Scientist: A lysine juts from a helix beside a patch of leucines and isoleucine on our target, a DUF538 domain-containing protein from Euphyllophyta. The binder is a nanobody.

Target sequence: MAEREAEGAVVRKGQEGLKLAISLYEEFGLPLGLLPLEDVIEVGFVRSNGYMWILQEKKVVHKFKMIGKLVSYDTEITCYIENKRIKKLKGVKARELFIWTPCGEIFVDDPASGKTRFKAIGGLTVAFPAEAFALGQ

Starting binder: QWQLVESGGGLVQAGGSLRLSCTASGFTFDYYIFGWYRQTAGNEREWVAFILFDILTRYADSVKGRFTISRDNAKNTVYLQMNSLKPEDTAVYYCATVRGLNGNNLSWGQGTPVTVSS

Computed backbone of the complex, before any changes:
């Protein structure tokens, strides 16, 4: 992949990959609860443009109890991260009734506002309490 | 078989300190994220602190500056140092471990009761 071939790419395997993802989310002000990952194979990051990828052994489906939403995380997840924002997200879908809707962007309002916003592919934006995505939720 | 055993709870005066311990057996300690939760009568368990590998620690607002989570990988033990204790900290404290960041894989200990008297 052209994005992964970049000379400055940092790639980590297994648990070191999970540590990299945690460190990146912390650096960019992203809620750690957005990473309900389990068996990580690889995480990569290109600092020059913010491109990030996560490979995991199996699809993960997580229920965010505070908001009653099921969210799926595919075996390959790609995006571009920047301060408090995840853009061009692929591999993440939220369930509405019986339909899985791809999530294209996630961004965090001012932490004092307590909101985390999700933008579906197609432009619809939904806001939820930030504590719904706190670690361990 | 995975086991988490909490210890160090007891009765202490307000303003005092306690150190809780959680010893893990039956799995590779270094590969897991550990946390402390607490539960008061009639309420759900509430999160207190997490320690994420050797990278960072996180605390609930109610305990920031008073509680410190740490780990000793050689002893397979996680600690919660509780200082400046308040009667509101009275609860049963539980150690838990998660695989990755997914709360669906929590394993719990039996809990250790802490009572803070005024």
């Amino acid at each position: 992949m052209a994005e992964r071939e970049a000379e400055g790419a940092v790639v980590r395997k297994g648990q070191e990959g999970l540590k990299l993802a945690i460190s990146l989310y912390e650096e960019f002000g992203l809620p750690l609860g957005l990473l309900p990952l389990e068996d990580v194979i690889e995480v990569g990051f290109v600092r020059s443009n913010g491109y990030m990828w996560i490979l995991q052994e199996k699809k993960v489906v997580h229920k965010f109890k505070m908001i009653g939403k099921l969210v799926s995380y595919d075996t390959e997840i790609t995006c571009y991260i920047e301060n408090k924002r995840i853009k061009k997200l692929k591999g993440v879908k939220a369930r509405e009734l019986f339909i899985w809707t791809p999530c294209g962007e996630i961004f965090v309002d001012d932490p004092a506002s307590g909101k985390t916003r999700f933008k579906a592919i197609g432009g619809l934006t939904v806001a939820f309490p930030a504590e719904a995505f706190a670690l361990g939720q | 078989q995975w086991q988490l055993v909490e210890s160090g709870g007891g009765l202490v005066q307000a303003g005092g300190s306690l150190r809780l311990s959680c010893t893990a057996s039956g799995f590779t300690f270094d590969y897991y994220i550990f946390g402390w939760y607490r539960q008061t009568a009639g309420n759900e368990r509430e999160w207190v602190a997490f320690i994420l590998f050797d990278i960072l620690t996180r605390y609930a607002d109610s305990v920031k500056g008073r509680f410190t989570i740490s780990r000793d990988n050689a002893k397979n033990t996680v600690y919660l140092q509780m200082n400046s204790l308040k009667p509101e900290d009275t609860a049963v404290y539980y150690c838990a471990t998660v695989r990755g960041l997914n709360g669906n894989n929590l394993s719990w200990g039996q809990g250790t009761p802490v009572t803070v008297s005024s």

Colleague: Every structure and effect on binding here comes from a prediction model, not a laboratory test. Each mutant is compared with the template, the best binder so far.

Scientist: Binder F53, in CDR2, rests against target Q15, L18, K19 and I22. Briefly, F53→L and binding?

Colleague: Impairs it, in the prediction. No reliable pose emerges. Leucine is probably too small to cover that helix face.

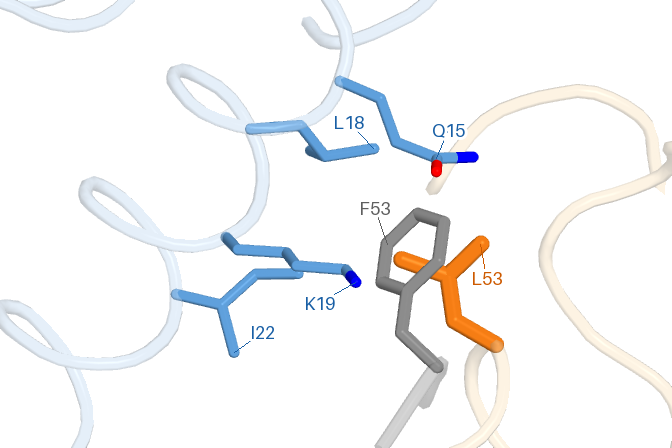
F53→L, with the old side chain gray, the new one orange, and target Q15, L18, K19 and I22 blue. The close-ups each come from a single predicted structure, whose polar contacts are dashed; only those that persist from model to model count as bonds in the text.

Scientist: In CDR2, D54 forms a salt bridge with target K19, and L56 touches target E26. What happens with D54→E and L56→A together?

Colleague: Predicted binding increases, and this becomes the template. E54 only grazes K19, A56 still meets E26, and binder L52 gains target L32. The loop may settle better, but neither edit can be credited alone.

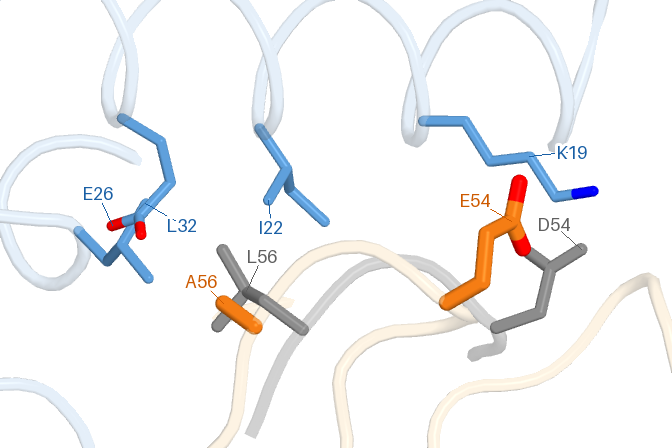
D54→E and L56→A with target K19, I22, E26 and L32.

Scientist: Between those positions, I55 lies against target K19 and I22. Does I55→Q weaken the hold?

Colleague: Yes, the modelled hold is greatly reduced, with no dependable pose. A polar amide probably suits I22 and the lysine's hydrocarbon stem poorly.

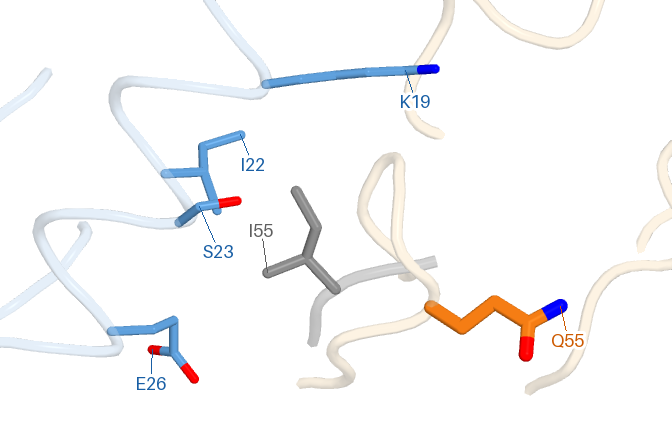
I55→Q laid onto the earlier pose, with target K19, I22, S23 and E26.

Scientist: G103, in CDR3, makes no lasting target contact. G103→L and binding?

Colleague: Improves it, by prediction, so the edit is kept. L103 reaches target L135, although binder L52 loses target L32. The new hydrophobic contact is the likely gain.

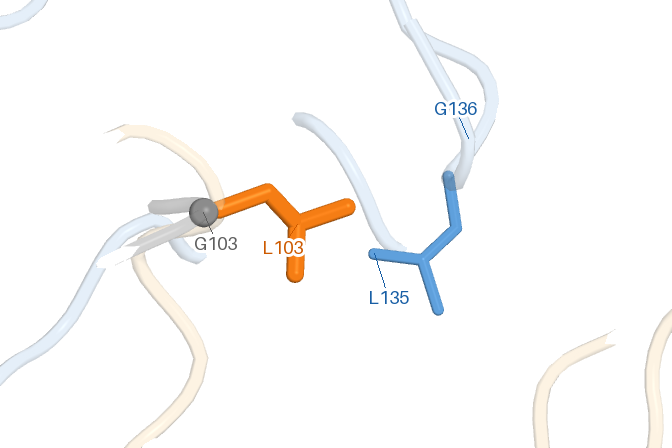
G103→L with target L135 and G136.

Scientist: In this template, E54 forms a salt bridge with target K19, and CDR3's N104 hydrogen-bonds to target H62. What happens with E54→F plus N104→L?

Colleague: Computed binding decreases sharply, and the binder cannot be placed with confidence. Both hydrophobic replacements give up polar interactions, so either or both could be responsible.

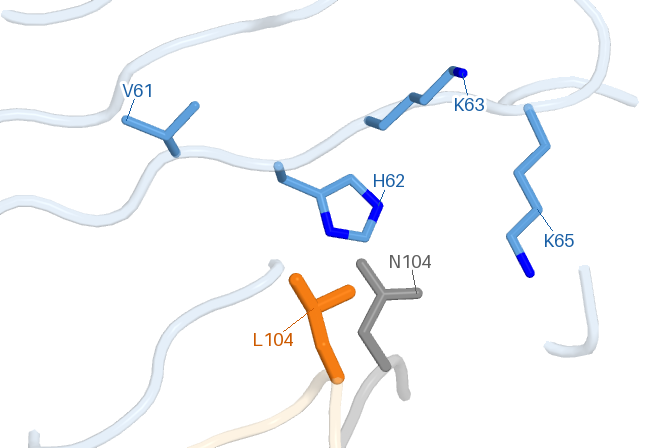
N104→L laid onto the earlier pose, with target V61, H62, K63 and K65.

Scientist: CDR2's F50 sits on target L135 and G136, and I55 on target K19 and I22. Does F50→L with I55→W loosen the hold?

Colleague: Yes, the predicted hold is reduced. The binder shifts, L50 merely brushes target L32 and L135, and W55 finds no stable partner. Binder W47 loses target G136, and binder N105 its hydrogen bond to target E38. Reshaping two packing residues probably spoils the fit, though their effects cannot be separated.

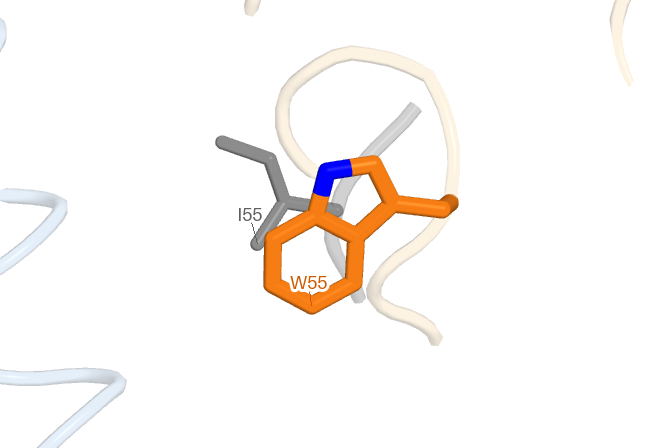
I55→W, with the old binder laid onto the new pose.

Scientist: Take F50 alone, on target L135 and G136. F50→H and binding?

Colleague: Impairs it, the model says. H50 contacts target L32 instead. Binder L52 gains target I22, but binder N102 loses its hydrogen bonds to target E38 and H62. A polar ring seems a poor partner for L135.

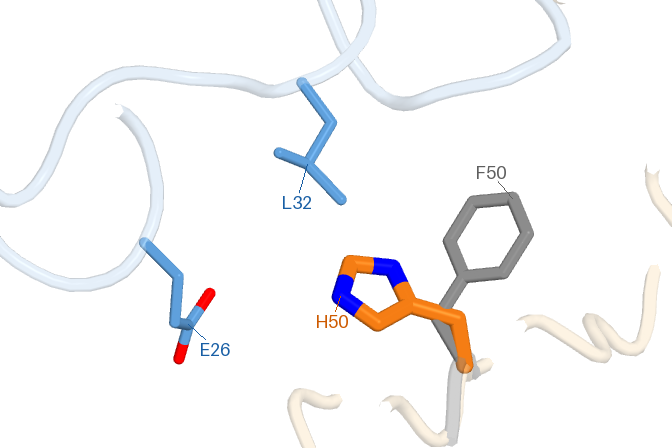
F50→H with target E26 and L32, the old binder laid onto the new pose.

Scientist: Suppose F50→I goes into that same contact. What happens?

Colleague: Predicted binding stays about level, and the template keeps F50. I50 retains target L135 without G136, suggesting that a hydrophobic side chain seated on L135 need not be aromatic.

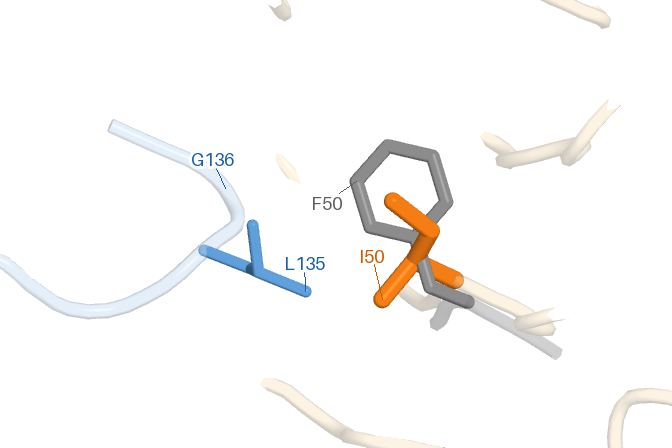
F50→I with target L135 and G136.

Scientist: Y31, in CDR1, leans on target Q15. Does Y31→D reduce the hold?

Colleague: No, the computed hold becomes firmer, and D31 joins the template. It touches Q15 and makes a backbone hydrogen bond to it, as Y31 does in the starting binder. Binder R99 also reaches Q15. The smaller, acidic residue may help R99 settle there.

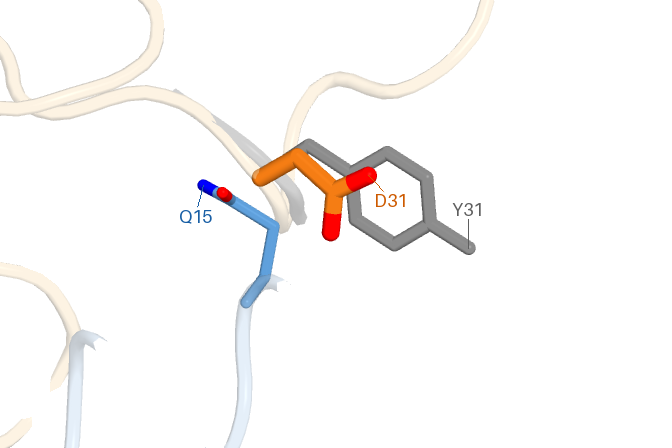
Y31→D with target Q15.

Scientist: F53 now covers target L18, K19 and I22. F53→I and binding?

Colleague: Impairs it severely, in the prediction. I53 keeps only K19, and binder I55 loses both K19 and I22. The broad ring apparently supports its neighbor's packing as well as its own.

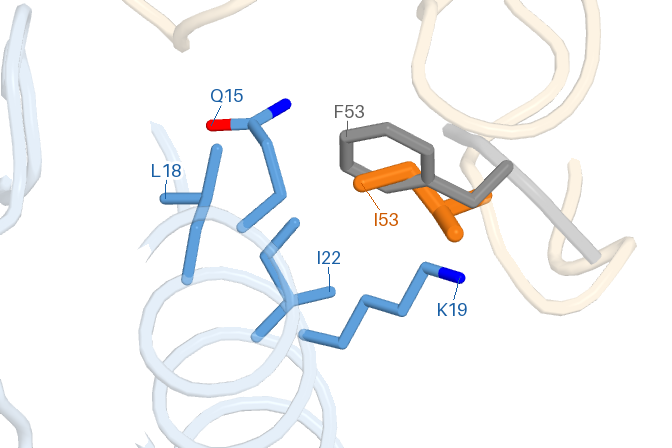
F53→I with target Q15, L18, K19 and I22.

Scientist: N104 now only skims target H62 and K63. What happens with N104→S?

Colleague: Binding is expected to stay put, so N104 remains. S104 grazes H62, and binder L101 loses target L35. A small polar residue at this edge seems to serve about as well.

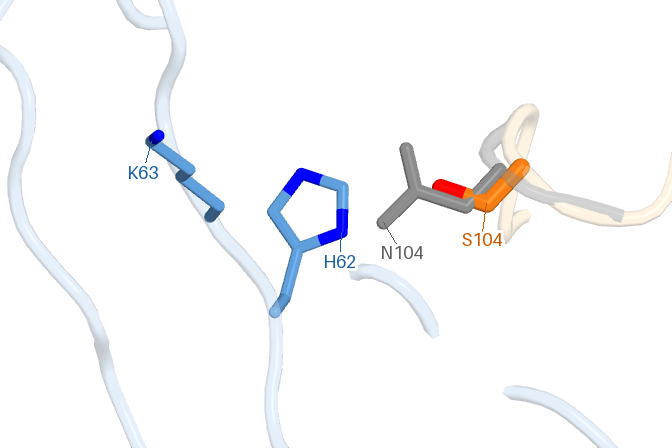
N104→S with target H62 and K63.

Scientist: L103 touches target L135. Does L103→W weaken the hold?

Colleague: Yes, the modelled hold is reduced. Yet W103 spreads over target G33, H62, L135, G136 and Q137, while binder W47 gains target L135 and binder R58 gains target L32. These added contacts do not explain the loss.

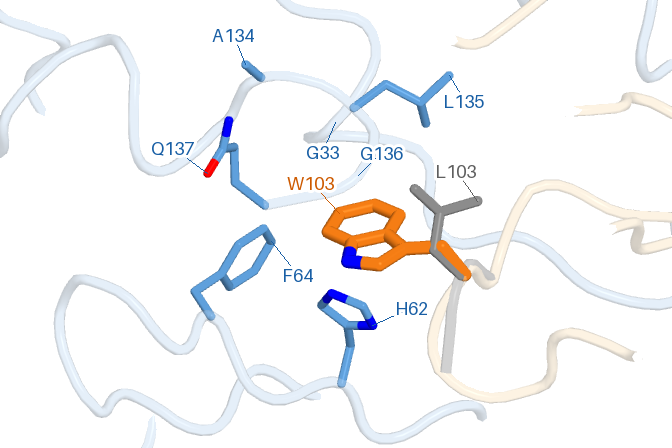
L103→W with target G33, H62, L135, G136 and Q137.

Scientist: Return to F53, on target L18, K19 and I22. F53→L in the present template, and binding?

Colleague: Impairs it greatly, by prediction. L53 keeps L18 and K19 but misses I22. Like isoleucine, it seems unable to span what the ring covers.

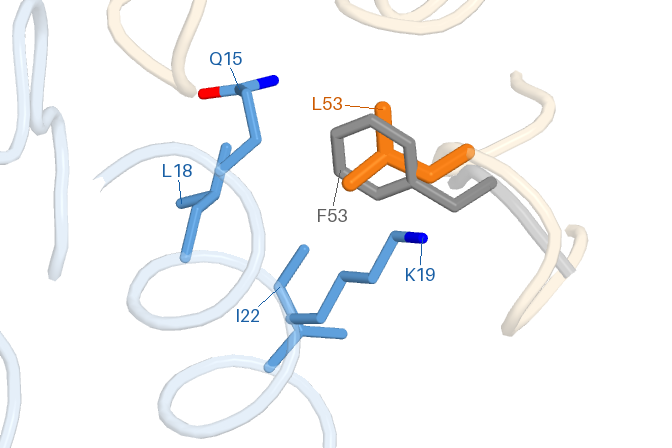
F53→L with target Q15, L18, K19 and I22.

Scientist: CDR2's R58 forms a salt bridge with target E26. What happens with R58→K?

Colleague: Computed binding hardly moves, and R58 stays. Lysine preserves the bridge, so the positive charge probably matters more than the group carrying it.

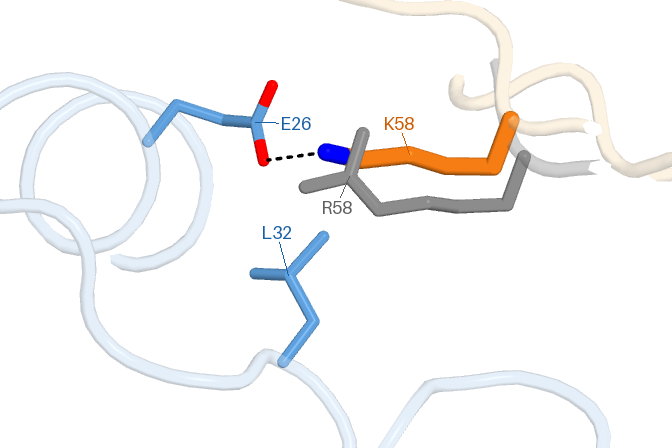
R58→K with target E26 and L32.

Scientist: F50 still rests on target L135 and G136. Does F50→R loosen the hold?

Colleague: Yes, the predicted hold is much reduced. R50 scarcely reaches L135, and the binder moves. Its L52 trades target L135 for E26, its W47 loses target G136, and its F53 loses target L18. A charge is probably unwelcome on this hydrophobic patch.

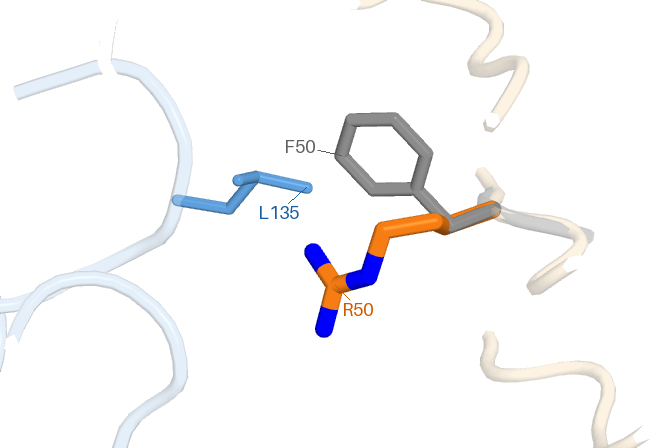
F50→R with target L135, the old binder laid onto the new pose.

Scientist: CDR3's L101 nestles among target L18, I22 and L35, with a hydrogen bond between its backbone and that of target L37. L101→W and binding?

Colleague: Impairs it badly, in the model. W101 keeps those interactions, adds packing with target L32, P36, L37 and L135, and hydrogen-bonds to the L32 and L35 backbones. Binder N102 loses target P36. Crowding is possible, but the contacts alone do not account for so large a drop.

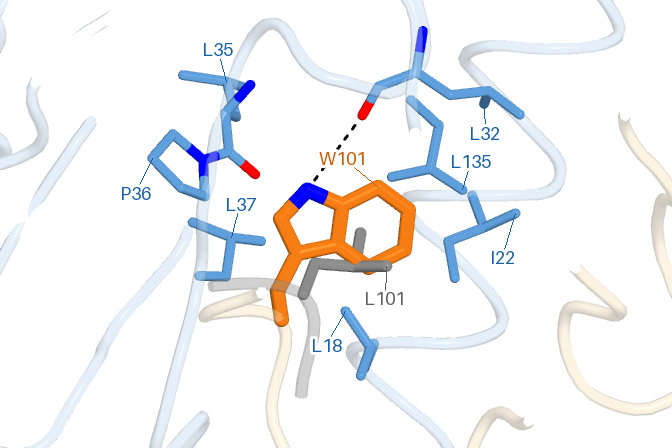
L101→W with target L18, I22, L32, L35, P36, L37 and L135.

Scientist: D31 touches target Q15 and hydrogen-bonds to it through the backbone. What happens with D31→M?

Colleague: Predicted binding decreases. M31 keeps both interactions, so they offer no explanation. Since aspartate outranks both tyrosine and methionine, its small size or charge may matter.

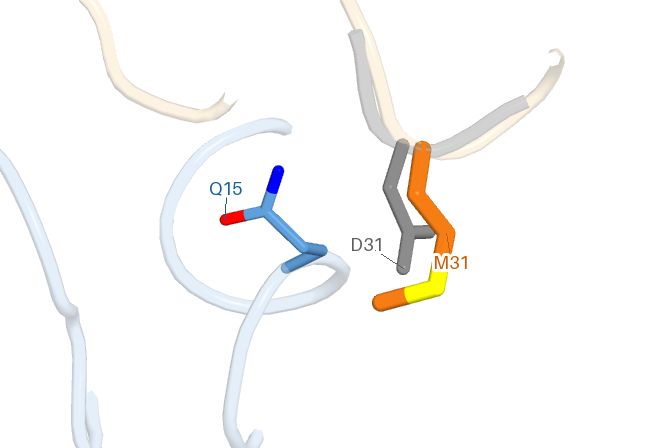
D31→M with target Q15.

Scientist: CDR3's N105 hydrogen-bonds to target E38. Does N105→H reduce the hold?

Colleague: No, the computed hold is essentially unaffected, and N105 stays. H105 only brushes E38, suggesting that this hydrogen bond is dispensable.

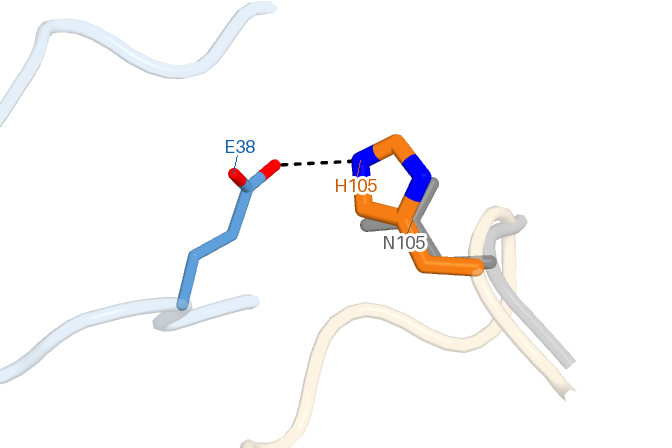
N105→H with target E38.

Scientist: Which design ranks highest overall?

Colleague: The one carrying Y31→D, D54→E, L56→A and G103→L. It is predicted to bind far better than the start, with moderate confidence in its interface.

Final binder: QWQLVESGGGLVQAGGSLRLSCTASGFTFDDYIFGWYRQTAGNEREWVAFILFEIATRYADSVKGRFTISRDNAKNTVYLQMNSLKPEDTAVYYCATVRGLNLNNLSWGQGTPVTVSS

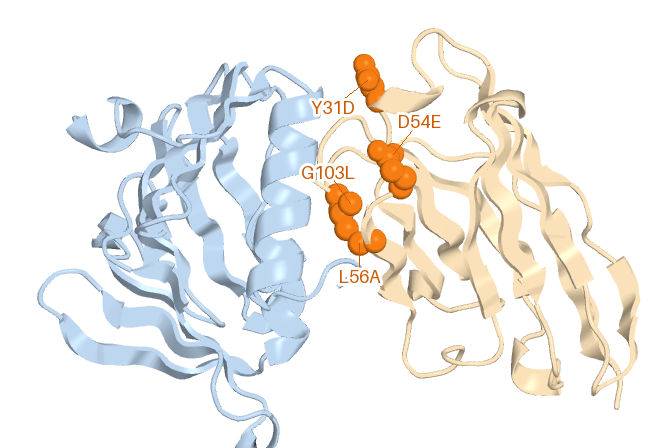
The final complex, target pale blue and binder pale orange, with side chains that differ from the start as orange spheres.

Scientist: What does this target want from a binder?

Colleague: The predictions favor a closely fitted hydrophobic center. That means aromatic F53 and aliphatic I55 against the target helix around K19 and I22, and L101 among target L18, I22 and L35. Against target L135, they favor leucine at binder position 103 and phenylalanine or isoleucine at 50.

Around that center, they favor aspartate at 31 beside target Q15 and a positive charge at 58 facing target E26. The best design also pairs its R99 with target D39 and its N102 with target E38 and H62, though no mutant tests those positions. Binder positions 104 and 105 tolerate serine and histidine, respectively.

The predictions argue against leucine or isoleucine at 53, polar or charged residues at 50, glutamine at 55, and tryptophan at 101 or 103, where touching more of the target comes with weaker expected binding.